Student: Which surface does this nanobody cover on its target, a putative CheY response regulator from Deinococcus?
The target sequence is: MRPTLRILLLEPDPGDLLLVQEALSRHPAVAVTCCQCAADVLSALRDPDLTLPHLILMEPYLPKESGVDLIRTIKNDPRSGFIPLIALSSVDDMASVALAYSLGVSSYVLKPSTYKDFEARLDAMLNFWHFAGQHLPVAQ
The starting binder is: QVQLVESGGALVQPGGSLRLSCAASGFSIDDYFMRWYRQAPGKEREWVAGMIGGTGATSYEDSVKGRFTISRDDARNTVYLQMNSLKPEDTAVYYCNVRLRREYWGQGTQVTVSS

Co-folded model of the target and the binder:
């Protein structure tokens, strides 16, 4: 029996949130905490009563706040900085992708157009982290 | 050529109903995520509803939940937004949207809810 993979998800677009949630619902060994803004993410990571996620999945280019500042904050905090951060975004220009990697994201995943392609990409990502990816031991 | 054409916007009284249509061409809607957005005067465009192709799963913005229903007719390649119990705050231009290789938007249809 595989251990449950805990994912912290930041997706501010409710439409894209529907796509990600539907694709993740196929994976019984995954537990998702959904956030819609930077404050939700920081609150979840700083709450001493909550278990830290194994993986952060987030849109780095937020409509009304700086996702760049959020990533810096996460990565500079010794409590959360080791958690792999996967960018999931429709922004595909090379400068934006390069910026995300320079901030310390582990990988940058482009959002595909169809649900079938969304599902396939999330399946591939989840299979990597369940079977191949190295996690740090969770403190809790 | 990808094109989205909204229709059905009108002036209606509060409590009234209206059905918007989004006729799509250049792609088949049944595999894609079709969305409705709206923009009121002086405000930013906001998401209203979405429907996932394939699964048929839907989601709605909180203020319209229970009043608005998104649906589709794959044979006509058309997405609908049934709007019931309309309120003055629903006054906006309503846009249909799909993301393929890029985002595509219709030209919008005006909905005005006024007594």
């Amino acid at each position: 029996m595989r251990p449950t993979l805990r994912i912290l998800l930041l997706e501010p677009d409710p439409g894209d949130l529907l796509l990600v949630q539907e694709a993740l619902s196929r994976h019984p060994a995954v537990a998702v905490t959904c956030c819609q803004c930077a404050a939700d993410v920081l609150s979840a990571l700083r709450d001493p009563d909550l278990t830290l996620p194994h993986l952060i999945l987030m849109e780095p280019y937020l409509p009304k706040e700086s996702g760049v500042d959020l990533i810096r904050t996460i990565k500079n905090d010794p409590r959360s900085g080791f958690i792999p951060l996967i960018a999931l975004s429709s922004v595909d220009d090379m400068a934006s992708v390069a910026l995300a990697y320079s901030l310390g994201v582990s990988s940058y995943v482009l959002k595909p157009s169809t649900y079938k392609d969304f599902e396939a990409r999330l399946d591939a990502m989840l299979n990597f982290w369940h079977f191949a990816g190295q996690h740090l031991p969770v403190a809790q | 050529q990808v094109q989205l054409v909204e229709s059905g916007g009108a002036l209606v009284q509060p409590g009234g109903s209206l059905r918007l249509s989004c006729a799509a061409s250049g792609f088949s809607i049944d595999d894609y995520f079709m969305r409705w957005y709206r923009q009121a005067p002086g405000k930013e465009r906001e998401w209203v509803a979405g429907m996932i192709g394939g699964t048929g799963a839907t989601s709605y913005e909180d203020s319209v939940k229970g009043r608005f229903t998104i649906s589709r007719d794959d044979a006509r390649n058309t997405v609908y937004l049934q709007m019931n119990s309309l309120k003055p705050e629903d006054t906006a231009v309503y846009y249909c949207n799909v993301r393929l290789r890029r985002e595509y938007w219709g030209q919008g249809t005006q909905v005005t809810v006024s007594s």

Tutor: It covers parts of two helices and the neighbouring loops. Numbering runs sequentially along each chain, without an antibody scheme. Every structure and effect on binding here is a computational prediction, not a measurement. The starting design has no reliably predicted placement on the target.

Student: Does the first trial, G50D+R99K in the binder, make it less effective at binding?

Tutor: Yes, it is predicted to be less effective. The mutations add an acid to CDR2 and swap one base for another in CDR3. Neither design docks convincingly, so contacts cannot explain the result, and the start remains the running best.

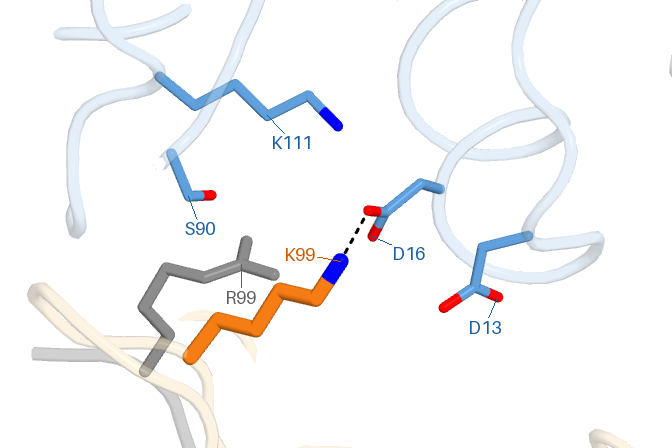
R99K near target D13, D16, S90 and K111, with the old side chain gray, the new one orange and target residues blue. Each close-up shows one of several predicted models, with close polar atoms joined by dashes; the description keeps to bonds found in a majority of the models.

Student: Can you tell me whether A57V+E103Y damages the interface?

Tutor: No, it likely benefits binding, and it becomes the running best. A definite pose emerges, with binder V57 in CDR2 brushing target E22 and binder Y103 in CDR3 hydrogen bonding to target D16. Removing a glutamate near an acidic patch may help, but neither mutation can take the credit alone.

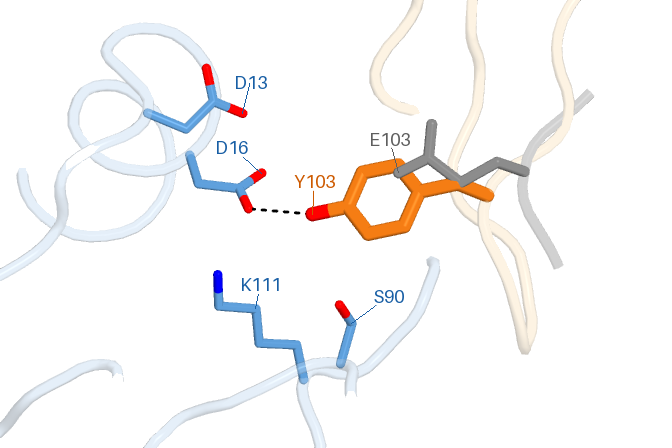
E103Y with target D13, D16, S90 and K111.

Student: Is G50I an improvement or a regression?

Tutor: A predicted regression, so it is dropped. Binder G50 makes no lasting contact with the target, yet with isoleucine there the pose becomes uncertain. Perhaps the position lacks room for a branched side chain.

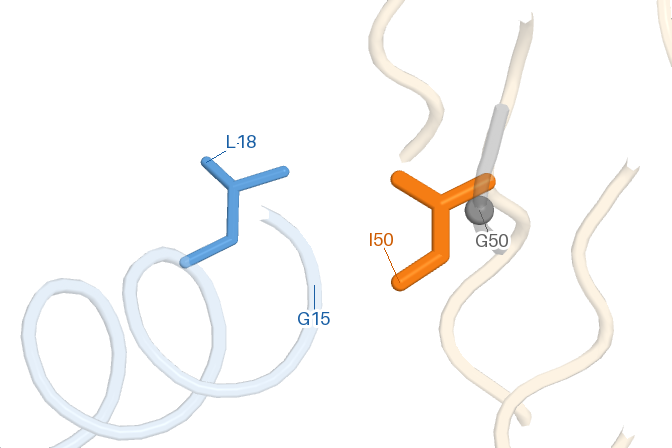
G50I with target G15 and L18.

Student: Does V57P+L100P give the target a stronger partner?

Tutor: No, a weaker one is predicted, and both mutations are discarded. Binder V57 had grazed target E22, and the backbone of binder L100 had hydrogen bonded to target S113. Now there is no dependable pose. Proline restricts the backbone, so either loop could be distorted.

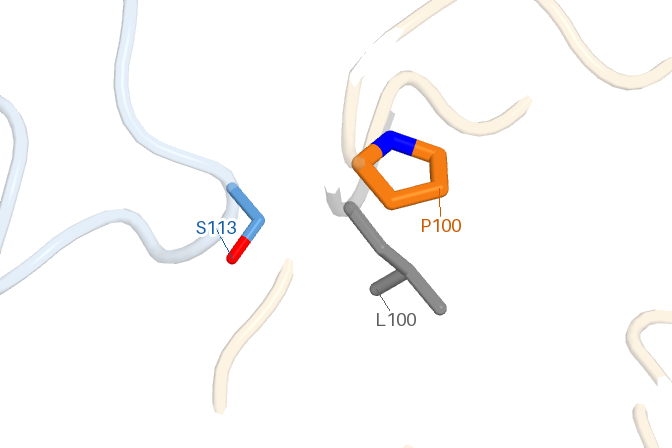
L100P with target S113.

Student: Does L100K make the binder less effective?

Tutor: No, it is predicted to be about equally effective, and the running best stays. The backbone hydrogen bond to target S113 fades to a light touch, while binder R99 gains a salt bridge to target D16. These changes may offset each other.

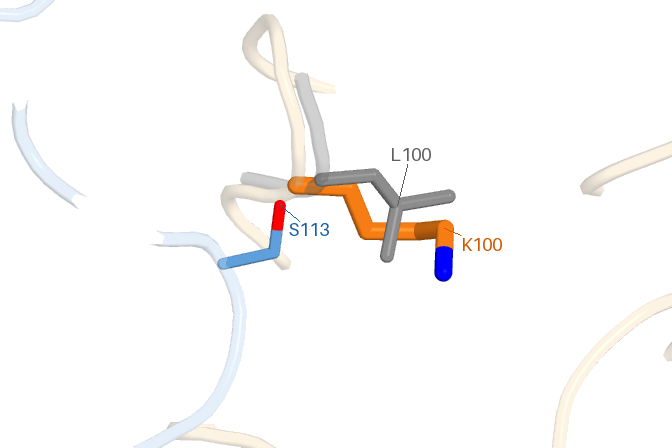
L100K with target S113.

Student: Would F33V damage the interface?

Tutor: No, predicted binding benefits greatly, and this is the new running best. In CDR1, binder F33 lay against target G15, L18 and L19, whereas valine keeps only G15 and L19. Binder R35 now rests on target G15, and binder R99 both packs against target D16 and forms a salt bridge with it. The smaller hydrophobic side chain probably lets its neighbours settle closer to the helix.

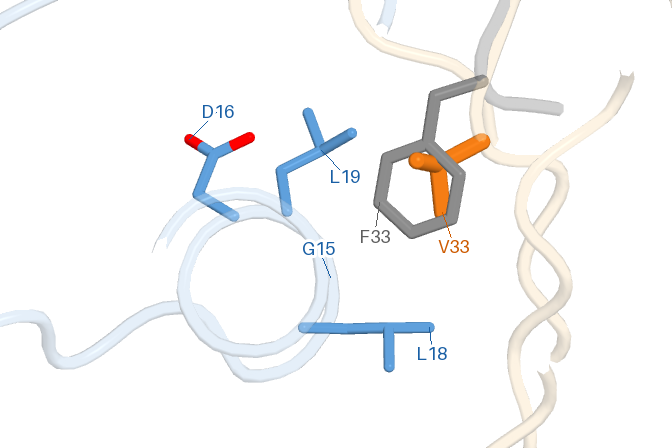
F33V with target G15, D16, L18 and L19.

Student: Is R35S an improvement or a regression over the running best?

Tutor: A predicted improvement, and it is carried forward. Binder R35 had salt bridges to target D13 and D16 and lay against G15, which serine only skims. Binder Y37 loses its hydrogen bond to target D13, and binder Y103 switches its own from D16 to D13. An unfavorable approach between the positive charges of binder R99 and target K111 also disappears. Two arginines may have crowded this patch, costing more than the extra salt bridges were worth.

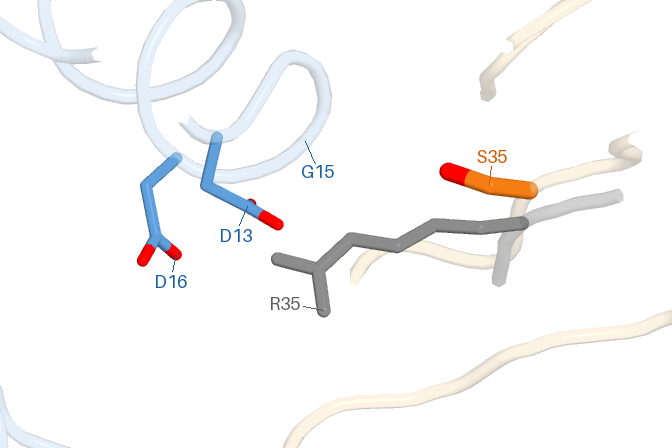
R35S with target D13, G15 and D16.

Student: Could you check whether Y32K makes a stronger partner?

Tutor: No, a roughly equivalent one in the prediction, so it is not kept. Lysine lies along target S113 and T114 as the CDR1 tyrosine did, suggesting that an aromatic ring is unnecessary. Binder Y103 gains a hydrogen bond to target D16, while binder L100 loses its backbone bond to target S113.

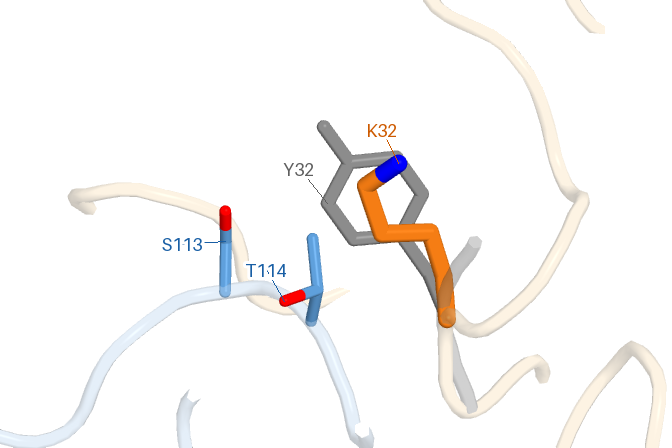
Y32K with target S113 and T114.

Student: Does V33P leave the binder less effective?

Tutor: Yes, far less effective by prediction, and valine stays. It fitted against target G15 and L19, but the proline variant has no trustworthy placement. Small size is evidently not enough. Proline's ring and missing backbone NH may disturb the shape of CDR1.

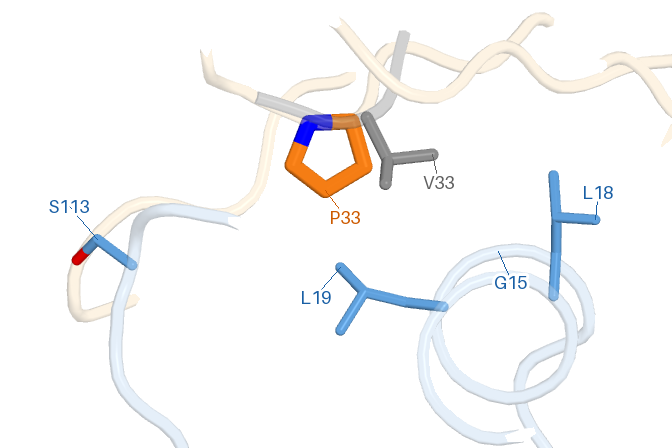
V33P with target G15, L18, L19 and S113.

Student: Does R99N harm the interface?

Tutor: Yes, binding likely suffers, so arginine is retained. Binder R99 packs against target D16 and K111, forms a salt bridge with D16 and hydrogen bonds to the backbone of P112. Asparagine only grazes target D13, D16 and S113, and binder L100 loses its bond to S113. A short, neutral side chain seems unable to link the acidic helix residue to the loop opposite.

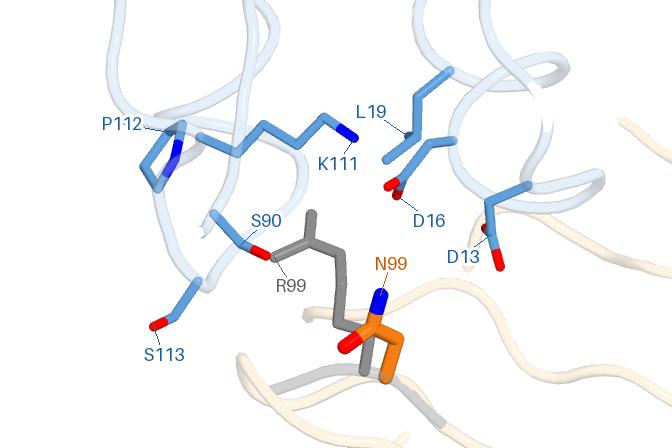
R99N with target D13, D16, L19, S90, K111, P112 and S113.

Student: Is I52M+R99W a step forward or back?

Tutor: A large predicted step back, and neither mutation is kept. Binder I52 in CDR2 had nestled against target L18, L19, E22 and Y115, and binder R99 had held target D16 and P112. The variant no longer docks reliably. Tryptophan is bulky and cannot form the salt bridge, but methionine may also contribute.

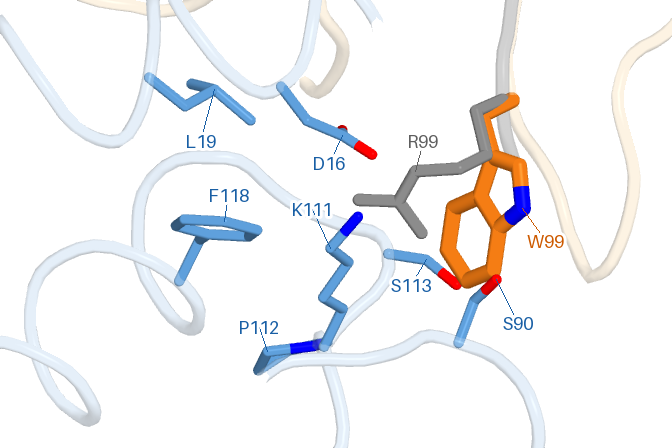
R99W, with the variant laid onto the earlier design's pose, beside target D16, L19, S90, K111, P112, S113 and F118.

Student: Does Y103D give the target a stronger partner?

Tutor: No, a weaker one is expected, so tyrosine stays. Binder Y103 leaned on target D13 and hydrogen bonded to it, while aspartate makes no persistent contact. Binder R99 gains a salt bridge to target D13 but loses K111 and P112. A short acid probably suits this already acidic patch poorly.

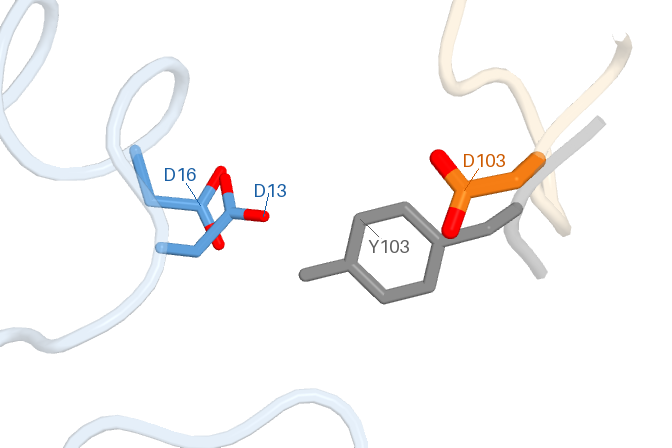
Y103D with target D13 and D16.

Student: Does D30S make the binder less effective?

Tutor: No, it is predicted to be about as effective, and the running best is unchanged. Either residue at this CDR1 position only just reaches target Y115, so the charge appears to matter little.

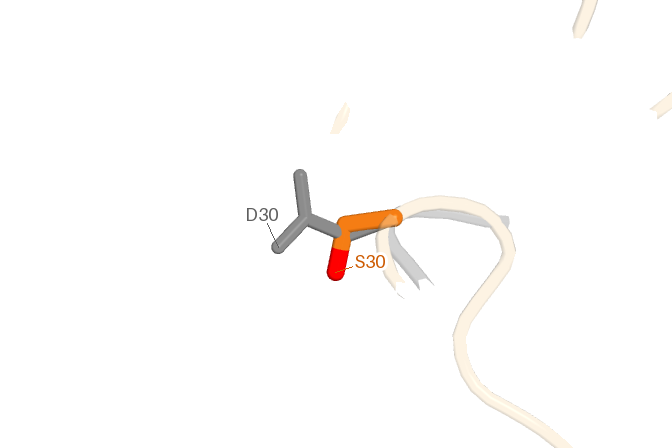
D30S, with no target residue close enough to be drawn.

Student: Can you tell me whether I52N+L100T damages the interface?

Tutor: No, binding likely holds, though the pair is not adopted. Binder N52 gives up isoleucine's packing on target L18 and L19, keeps Y115 and hydrogen bonds to E22. Binder T55 also gains packing and a hydrogen bond with E22. Binder T100 just touches target S113, without the backbone bond. The new polar contacts may compensate for the lost hydrophobic ones.

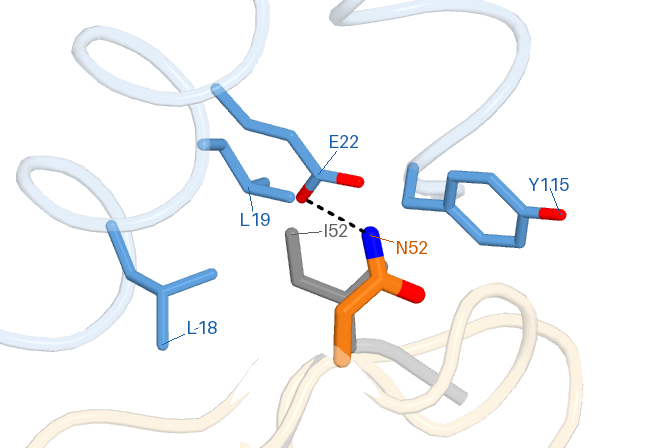
I52N with target L18, L19, E22 and Y115.

Student: On the present running best, is G50I an improvement or a regression?

Tutor: A large predicted regression, so glycine stays. Binder G50 lightly touched target L18, whereas isoleucine presses on L19 and the pose shifts. Binder Y37 gains a hydrogen bond to target D13, and binder R99 gains a salt bridge to D13 and packing on G15. However, R99 loses target K111 and P112, and binder L100 loses its bond to S113. The added bulk seems to lever CDR3 away from that target loop.

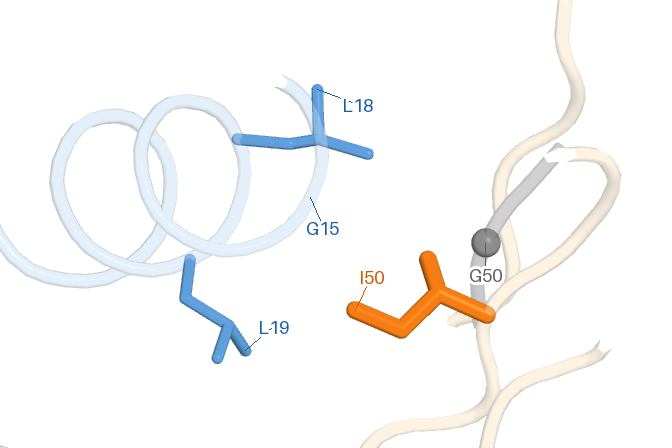
G50I with target G15, L18 and L19.

Student: Could you check whether T55D+R99L makes a stronger partner?

Tutor: No, a much weaker one is predicted, and it is set aside. Binder T55 had rested on target Y115, and binder R99 had linked target D16 and P112. No credible pose remains. Leucine cannot make arginine's polar bonds, and aspartate may be repelled by target E22, but their effects cannot be separated.

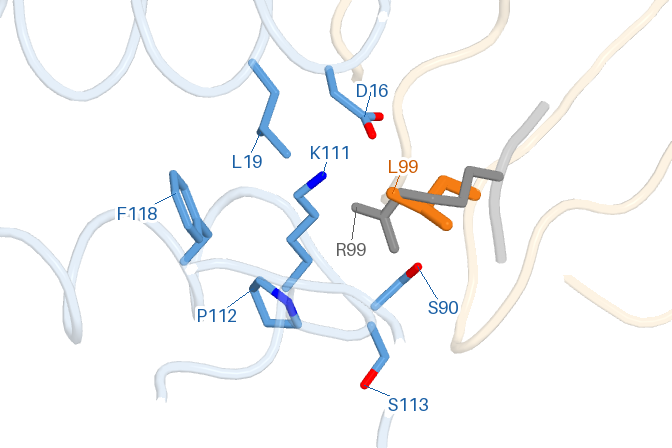
R99L with target D16, L19, S90, K111, P112, S113 and F118.

Student: Which design is best overall?

Tutor: The one carrying F33V+R35S+A57V+E103Y, which has a confidently modelled interface and is predicted to bind far better than the start.
Its sequence is: QVQLVESGGALVQPGGSLRLSCAASGFSIDDYVMSWYRQAPGKEREWVAGMIGGTGVTSYEDSVKGRFTISRDDARNTVYLQMNSLKPEDTAVYYCNVRLRRYYWGQGTQVTVSS

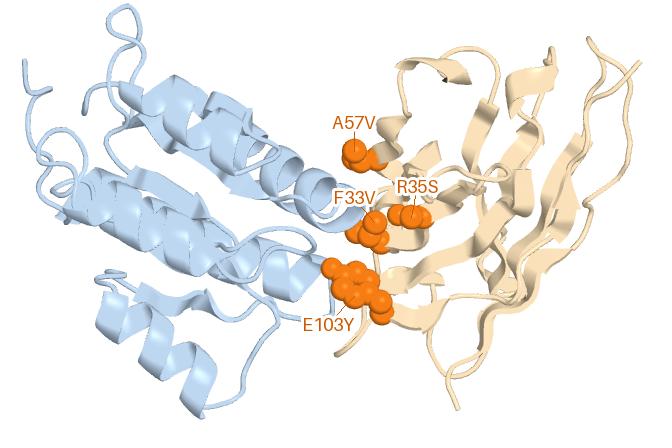
The whole final complex, with the target pale blue, the binder pale orange and side chains that differ from the start as orange spheres.

Student: What does this target want from a binder?

Tutor: The predictions favor small residues facing the target helix around G15, L18 and L19: valine at binder position 33, serine at 35 and glycine at 50. They favor arginine at 99, reaching target D16 and P112, and tyrosine at 103 against target D13. Position 52 covers target E22 and Y115 with isoleucine, though asparagine is tolerated alongside L100T. Binder T55 and V57 flank it.

Other modelled contacts were never varied: binder D31 with target T114 and Y115, W47 with target P14, S59 with target L18, and salt bridges from binder E44 and R101 to target K64 and D92, respectively. Binder positions 30, 32 and 100 accept some substitution.

The predictions argue against bulk at binder positions 33 and 50, proline at 33, a second arginine at 35, an acid at 103 and replacing R99. On this surface, a side chain that lets its neighbours fit can be worth more than one making extra contacts.